Scientist: The target is the pilus assembly protein PilZ from Bacillaceae, or possibly one domain of it: MLNVGDVLILEDIDAKEVKRYKSKIVEIRNEELYIDYPFDEATGKTSFLLNDQKLKAYIVTKEQNVFTFYTSIIGRKKIEIPVIIMSFPGNDSLEKAQRRRYVRVPSIVDVAVHPLFDDFKPFTTTSLDISAGGIAILAPQENDFIIGKTIVLWLVLPFEGETHRYVKTKAHIIRVNSQVVEGKQRVSLEFDGLTPIQRQDLIQFSFDQQLKHRRKGMKN

The starting design is a 91-residue minibinder: MDLEEFMKFVFKDVIASINEIANESDKGKKLKMIAEFREKLKRFKKIALDLLKKKYDEGKMTKEDFEAFKQWIHEYFDVMGERALIIEDQI

Here is the predicted structure of the unmutated complex.
Amino acid sequence: MLNVGDVLILEDIDAKEVKRYKSKIVEIRNEELYIDYPFDEATGKTSFLLNDQKLKAYIVTKEQNVFTFYTSIIGRKKIEIPVIIMSFPGNDSLEKAQRRRYVRVPSIVDVAVHPLFDDFKPFTTTSLDISAGGIAILAPQENDFIIGKTIVLWLVLPFEGETHRYVKTKAHIIRVNSQVVEGKQRVSLEFDGLTPIQRQDLIQFSFDQQLKHRRKGMKN
Amino acid sequence: MDLEEFMKFVFKDVIASINEIANESDKGKKLKMIAEFREKLKRFKKIALDLLKKKYDEGKMTKEDFEAFKQWIHEYFDVMGERALIIEDQI
Repeated sequence: MLNVGDVLILEDIDAKEVKRYKSKIVEIRNEELYIDYPFDEATGKTSFLLNDQKLKAYIVTKEQNVFTFYTSIIGRKKIEIPVIIMSFPGNDSLEKAQRRRYVRVPSIVDVAVHPLFDDFKPFTTTSLDISAGGIAILAPQENDFIIGKTIVLWLVLPFEGETHRYVKTKAHIIRVNSQVVEGKQRVSLEFDGLTPIQRQDLIQFSFDQQLKHRRKGMKN
Repeated sequence: MDLEEFMKFVFKDVIASINEIANESDKGKKLKMIAEFREKLKRFKKIALDLLKKKYDEGKMTKEDFEAFKQWIHEYFDVMGERALIIEDQI
């Protein structure tokens, strides 16, 4: 997930005015990141950050994903170069946080499923729930989907009072429920490489669905 | 203006802002527009959270609904702020 040489953007959480700093990852440890000395984006000058300063870190990947975490300055060290040491929650914790980031809404959405590598016959199905980060669908057991497999999804998002919006995206399997009902299994997927517009459409759809379900679901 | 009406306005205004930024060719102007957009997002988020709390305090919403919509508001504005970071990183 994070790599040596990745660019970090740091924001001071406690500042009244937004101050942003840019840095690079020099070394990754279990609970620590070593970074080069950050510079203030506004001035372009190297900035001296204080120990225990609380920061929000952002990493923009080449796939245009953004990972965020909270951190603080632990200390300084000279290895081959001067570095700043920051707290780091670990790659596993970032992955878990990313998966839990978006509110899931029970929703029946029409889904067309296509192979990425032509290794199964395309089929249609429906969702069980959806978020801006992922979807759960019913898939035929005979397709024998496994965790880590990448497929292509076409989603049909009905907006009240509008024509439908469509999202085509890659997704990878993160869970397969072993329980089979009528030859089908619940399969959970995480979306890969959504465009910002597609993610906005999914967020807006989730808002509309949350409103509808709260109005209807109050009976339970 | 209630929360649903305000958020519909926000959805349209955010799209318009992003399109204006994308159409701007001057790097200096583009960076200023991004900074203004980030400040606008902060103001919109505060208004949205205030409208949500008002609706809850008036007894028009359960605690469960209040917490779900609060999380959704945080998600939305975090993602739009990240979109601004992506645009700025490409400059």

Where does it sit?

Colleague: Its first and third helices lie against a helical stretch of the target that includes Q200, I203, F207 and R214. The third also passes the target's R101–V103 loop and reaches strands bearing I9, Y58 and V66. These structures and all changes in binding are predictions, not measurements.

Scientist: The first candidate has F11→P and Q71→W. In helix 1, F11 rests against the target's Q204 and F207; in helix 3, Q71 meets its V103. What would you expect?

Colleague: Weaker binding, likely, with no reliable placement on the target. Proline may disrupt the helix, and tryptophan may crowd the target's loop, but their effects can't be separated.

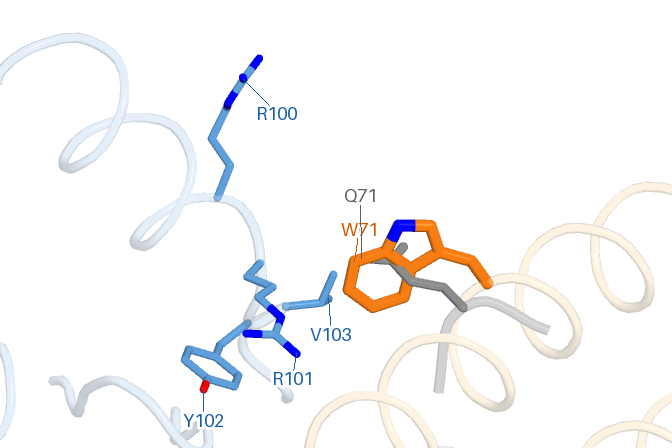
Q71→W, with the old side chain gray, the new one orange, and target R100, R101, Y102 and V103 blue. Here and below, any dashes link polar atoms that lie close in one sampled model; the description keeps to bonds found in a majority of the models.

Scientist: Back on the starting design, assume E82→M. This helix 3 glutamate touches target V66 and forms a salt bridge with R101. Is binding predicted to drop?

Colleague: Yes, sharply, and the binder's position becomes uncertain. Methionine can't pair with arginine's charge, which may contribute.

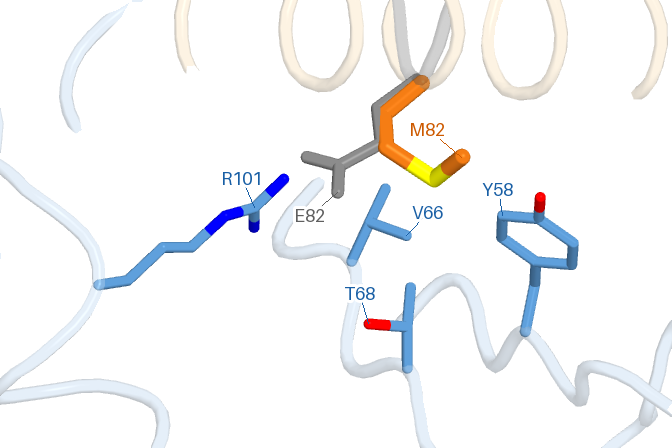
E82→M laid onto the earlier pose, near target Y58, V66 and R101.

Scientist: Take K53→I with D65→E. K53, in helix 2, has no consistent target contact; D65, in helix 3, leans on target R214. What do they do to the strength of the complex?

Colleague: They're predicted to weaken it, so the starting design stays. No dependable pose emerges, leaving no contacts to explain why.

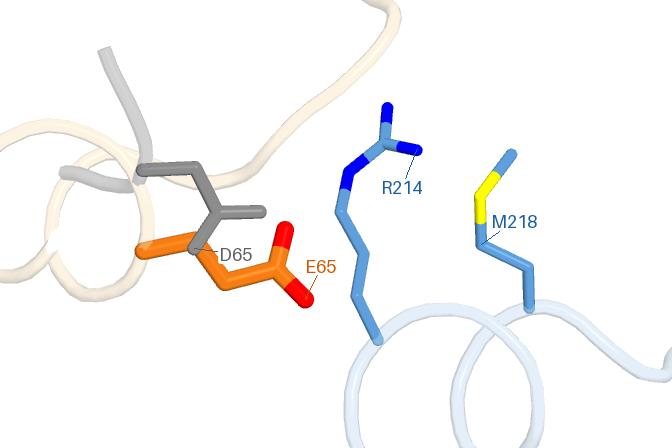
D65→E beside target R214 and M218.

Scientist: R38, in helix 2, sits near another positive charge, target R20. Tell me whether R38→K leaves binding better or worse.

Colleague: Far better, as modelled, making this the best design so far. Lysine still faces the like charge. Elsewhere, binder K8 gains a salt bridge to target D208 and binder D65 a hydrogen bond to target Q210, while some packing on target I203 goes. A smaller charged group may fit more easily, but the local contacts don't explain so large a gain.

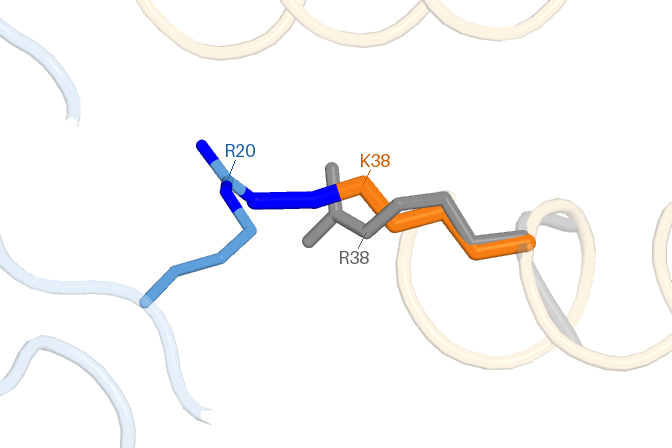
R38→K beside target R20.

Scientist: From there, take K38→R, near target R20, with L85→I. L85, late in helix 3, lies on target I9 and Y58. Does the binder bind more or less avidly?

Colleague: Much less avidly, the prediction suggests. Arginine now presses against target R20, and isoleucine keeps Y58 but loses I9. Charge repulsion or a poorer fit from isoleucine's branching could be responsible.

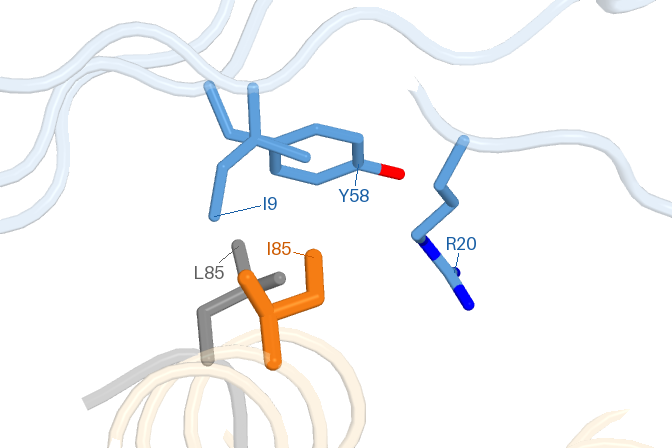
L85→I near target I9, R20 and Y58.

Scientist: In the best design so far, E4 in helix 1 touches target L211 and forms a salt bridge with R215. What would you expect from E4→Y?

Colleague: Expect much weaker binding, with no convincing bound arrangement. Tyrosine removes the negative charge, so I suspect that bridge helps anchor the helix.

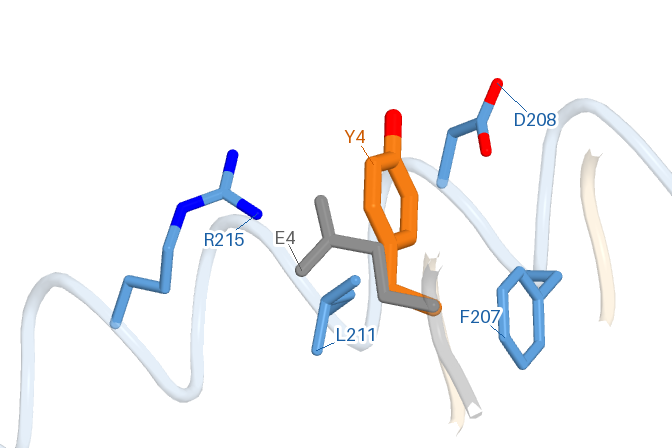
E4→Y among target F207, D208, L211 and R215.

Scientist: Assume A68→Y, at a helix 3 alanine that only grazes target V103. Is binding predicted to drop?

Colleague: Yes, steeply. The binder can't be placed with confidence. There is probably too little room for an aromatic ring where the helix passes the target.

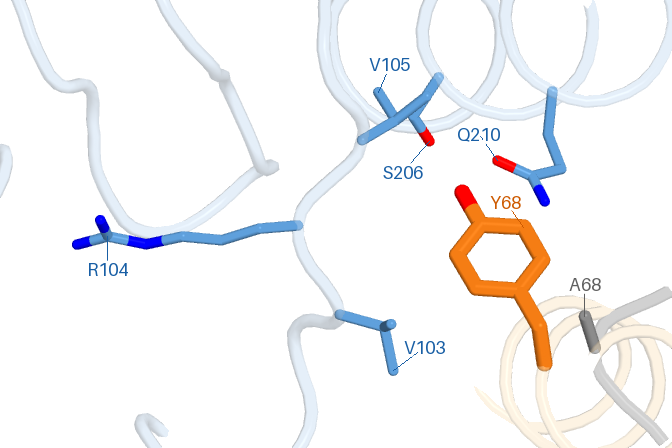
A68→Y near target V103, V105, S206 and Q210.

Scientist: Next come E4→K and V79→I. E4 contacts target L211 and R215; V79, in helix 3, nestles among target P196, R199, Q200 and I203. What happens to the complex?

Colleague: It's predicted to weaken greatly, with no trustworthy pose. Lysine could repel target R215, though this pair doesn't isolate either mutation.

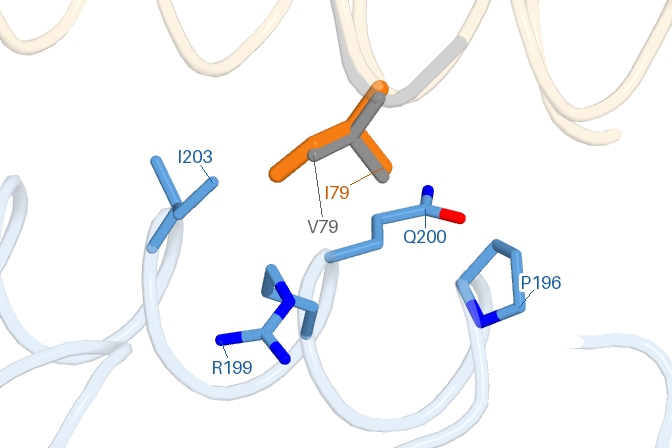
V79→I laid onto the earlier pose, among target P196, R199, Q200 and I203.

Scientist: M7, in helix 1, rests on target F207, and K38 neighbours target R20. Is binding better or worse with M7→Y and K38→Q?

Colleague: Far worse, by prediction. Tyrosine still meets F207, and glutamine only brushes R20. Binder K42 gains a salt bridge to target E11, while binder K8 loses its bridge to D208. Removing a like charge evidently guarantees nothing, and the contacts leave the cause unclear.

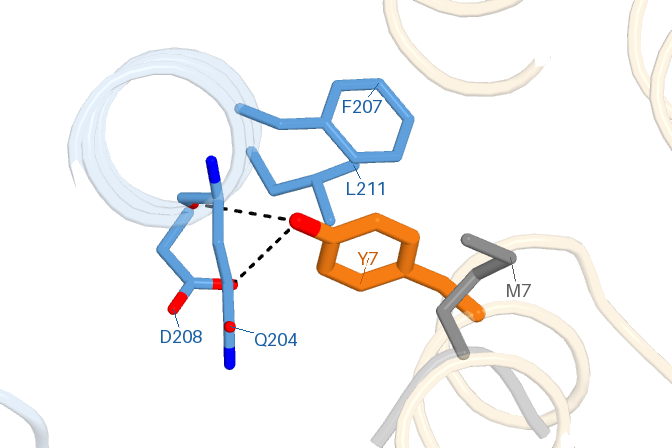
M7→Y near target Q204, F207, D208 and L211.

Scientist: Consider W72→L and D89→V, both in helix 3. W72 lies against target V103, S206, F207 and Q210, hydrogen-bonding to S206. D89 hardly reaches target V7, K22 and V60. Is binding more or less avid?

Colleague: More avid, as computed, and both mutations carry forward. Leucine keeps all four packing partners without the hydrogen bond. Valine settles on target V7, I9 and V60, with a backbone hydrogen bond to K22. That nonpolar patch plausibly prefers valine to a charge, and leucine may let the helix seat better, but neither gets sole credit.

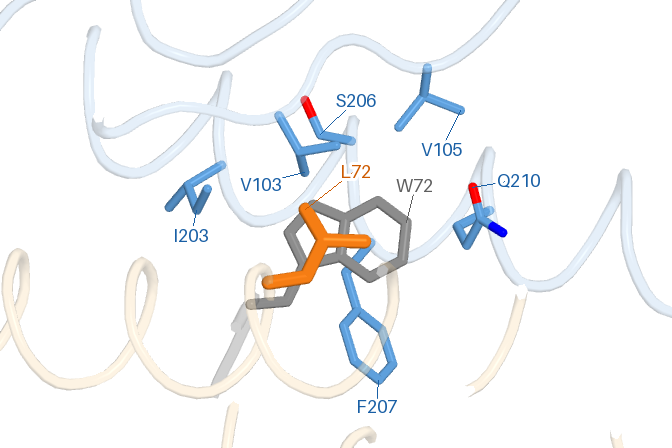
W72→L among target V103, S206, F207 and Q210.

Scientist: On that design, what would you expect from E4→D with E75→Y? E4 still contacts target L211 and R215. E75, in helix 3, touches target Y102 and hydrogen-bonds to the V103 backbone.

Colleague: Expect far weaker binding. Aspartate keeps L211 but loses the R215 salt bridge, presumably being too short. Tyrosine touches target R101, Y102, A132 and I203 but gives up the hydrogen bond. The added packing apparently can't replace those polar links.

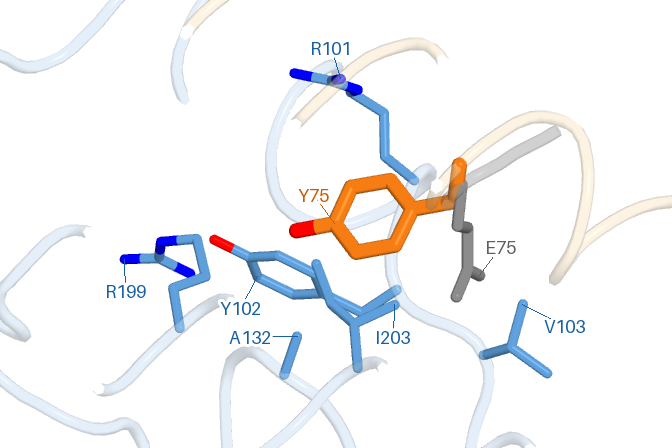
E75→Y among target R101, Y102, V103, A132 and I203.

Scientist: Assume I15→W and E75→L instead. I15, in helix 1, skims target Q200 and Q204, while E75 holds target Y102 and V103. Is binding predicted to drop?

Colleague: Yes, it's predicted to drop. Tryptophan leans on target Q200, and leucine on Q98, Y102 and I203. Again the bond to the V103 backbone is missing, which may matter, although tryptophan could share the blame.

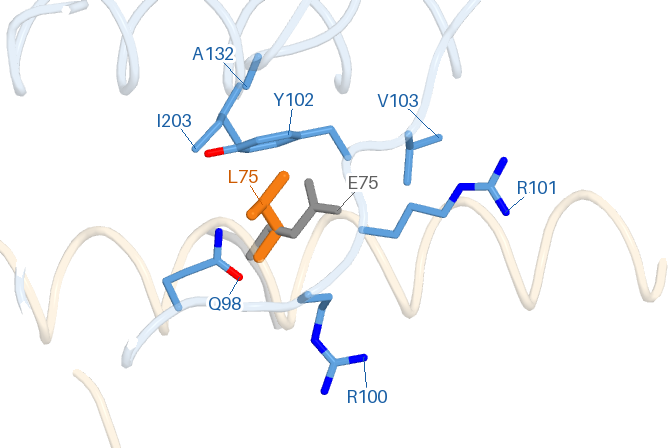
E75→L near target Q98, Y102, V103 and I203.

Scientist: What do E4→A and L72→F do to the complex? E4 has target L211 and R215 as partners; L72 has target V103, S206, F207 and Q210.

Colleague: They weaken it in the model. Alanine retains L211 without the salt bridge. Phenylalanine adds target V105 to leucine's contacts, while binder V89 loses target V60. The missing charge or the larger ring could account for it.

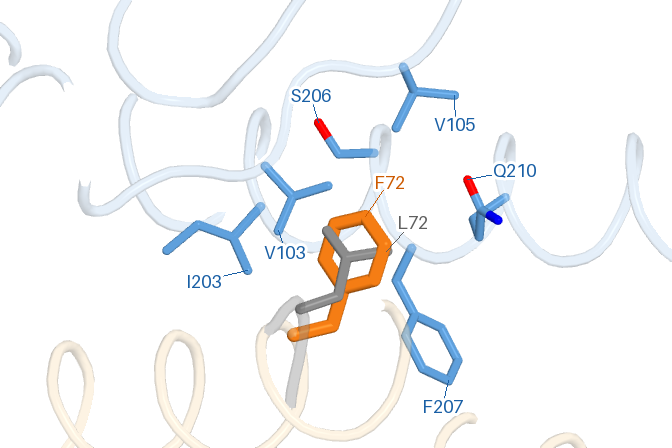
L72→F among target V103, V105, S206, F207 and Q210.

Scientist: Now take I15→T and K38→R. I15 lightly touches target Q200 and Q204, and K38 is near target R20. Is that better or worse than the best design so far?

Colleague: Far better in predicted binding, and both are kept. Threonine hydrogen-bonds to target Q200, while arginine remains near R20. Binder L31, Y76 and V79 gain packing on target E41, Q204 and P196, respectively. A small hydroxyl-bearing residue plausibly suits the glutamine. Arginine fared worse earlier, which points toward threonine, but no candidate isolates it.

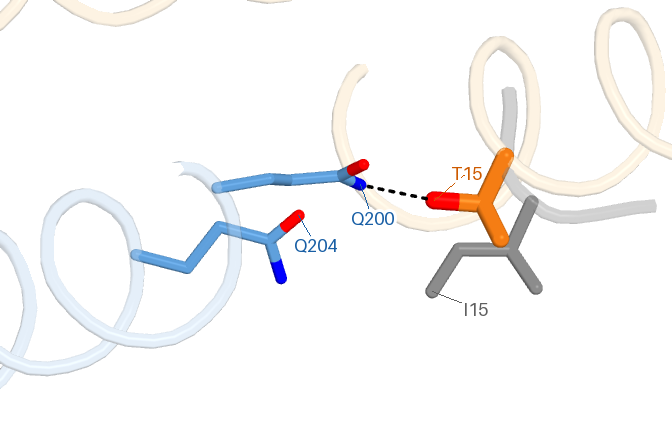
I15→T beside target Q200 and Q204.

Scientist: F69, in helix 3, lies against target F207, Q210, L211 and R214. L85 now covers target I9, Y58, V60 and V66. After F69→W and L85→Y, is binding more or less avid?

Colleague: Much less avid, the model suggests. Tryptophan loses target R214. Tyrosine gains a hydrogen bond to target E11 but loses V60 and V66. Either larger side chain may fit its surface poorly.

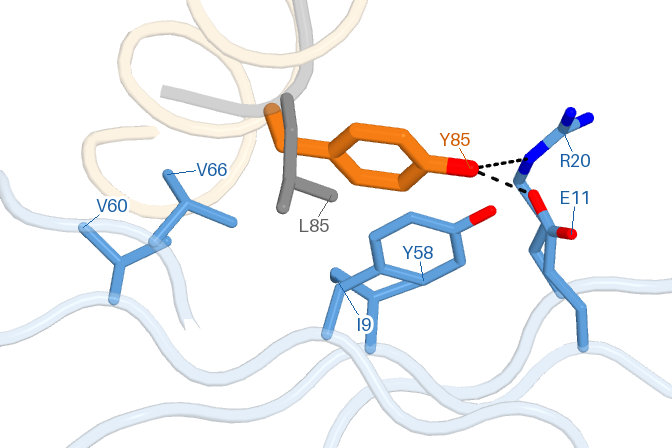
L85→Y near target I9, E11, Y58, V60 and V66.

Scientist: What would you expect from K55→Q and L85→P? K55, in helix 2, is near the target's positive R214, and L85 covers those same four strand residues.

Colleague: Expect weaker binding, probably. Glutamine scarcely touches target R214, and binder D65 loses its salt bridge there. Proline keeps only target Y58 and V66 and may distort the helix, perhaps outweighing any relief from repulsion.

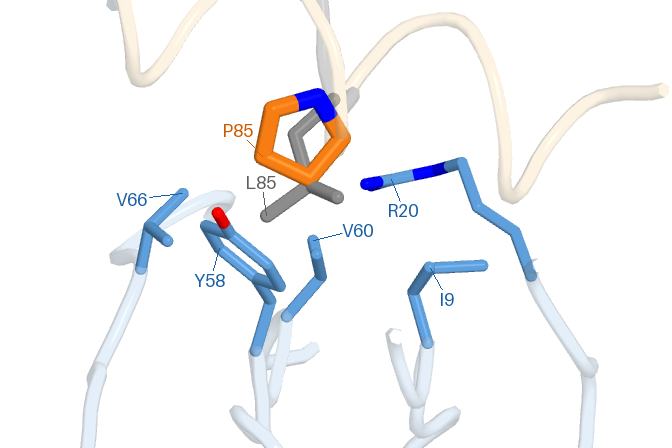
L85→P near target I9, Y58, V60 and V66.

Scientist: Assume Q90→G, at the end of helix 3, where glutamine just brushes target K22 and Q64. Is binding predicted to drop?

Colleague: No, it's predicted to stay about level, and the mutation isn't kept. Glycine still grazes target K22, so the side chain probably contributes little.

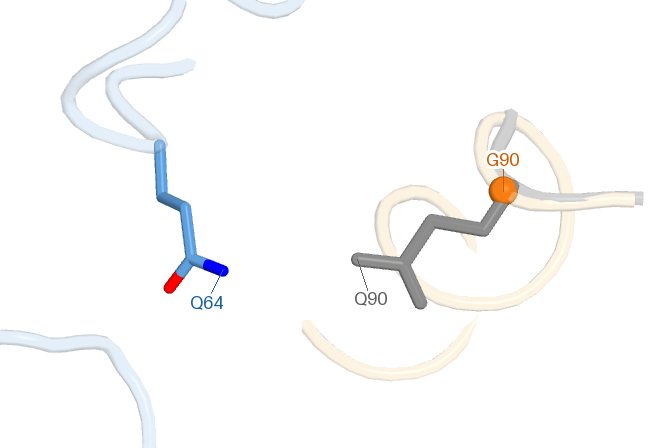
Q90→G beside target Q64.

Scientist: Take E75→Q and V79→I. E75 touches target Y102 and I203 and bonds to the V103 backbone; V79 sits among target P196, R199, Q200 and I203. What happens to the complex's strength?

Colleague: Nothing notable is predicted, so neither is kept. Glutamine preserves the packing and hydrogen-bonds to the backbones of target R101 and V103; isoleucine loses only P196. This suggests that hydrogen bonding matters more than charge at binder position 75, and that E4→K was the likelier problem when paired with V79→I.

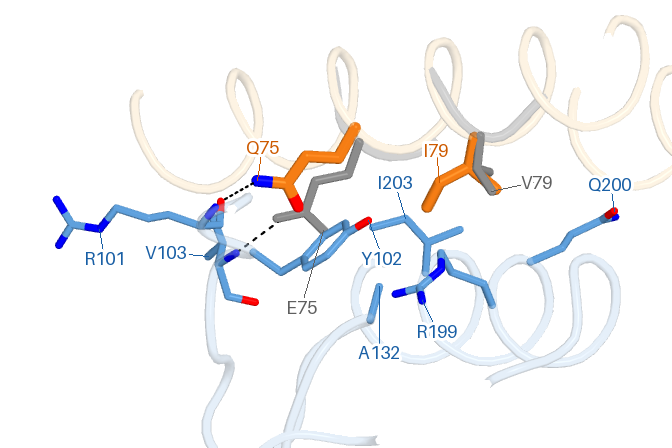
E75→Q and V79→I near target R101, Y102, V103, R199, Q200 and I203.

Scientist: Which design is best overall?

Colleague: The one with I15→T, W72→L and D89→V, and position 38 back at arginine. It has a confidently modelled interface and far better predicted binding than the start: MDLEEFMKFVFKDVTASINEIANESDKGKKLKMIAEFREKLKRFKKIALDLLKKKYDEGKMTKEDFEAFKQLIHEYFDVMGERALIIEVQI

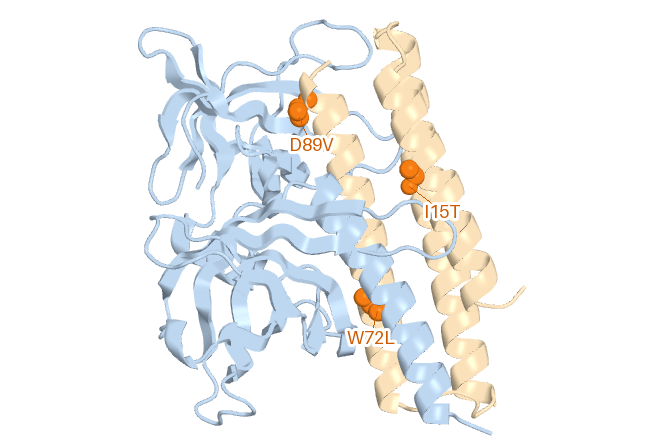
The final complex, with the target pale blue, the binder pale orange, and side chains that differ from the start as orange spheres.

Scientist: What does this target want from a binder?

Colleague: The predictions favor a closely fitted nonpolar face along helix 3. Binder F69, L72 and V79 follow the target's helical surface, while L85 and V89 cover its strands. From helix 1, M7 and F11 meet target F207.

Around that face, they favor well-placed polar groups: glutamate at binder position 4 to reach target R215, threonine at 15 for target Q200, and glutamate or glutamine at 75 for the target's V103 backbone. Binder E82 is worth keeping, though its salt bridge is absent from the final model. Position 38 is less settled, since lysine wins the direct comparison but the best design has arginine.

They disfavor proline within the contacting helices, losing the glutamate at 4, and larger aromatics at 68, 69, 72 or 85. Much of that evidence comes from paired mutations, so it is firmest for keeping binder E4 and E82 and avoiding bulk at 68.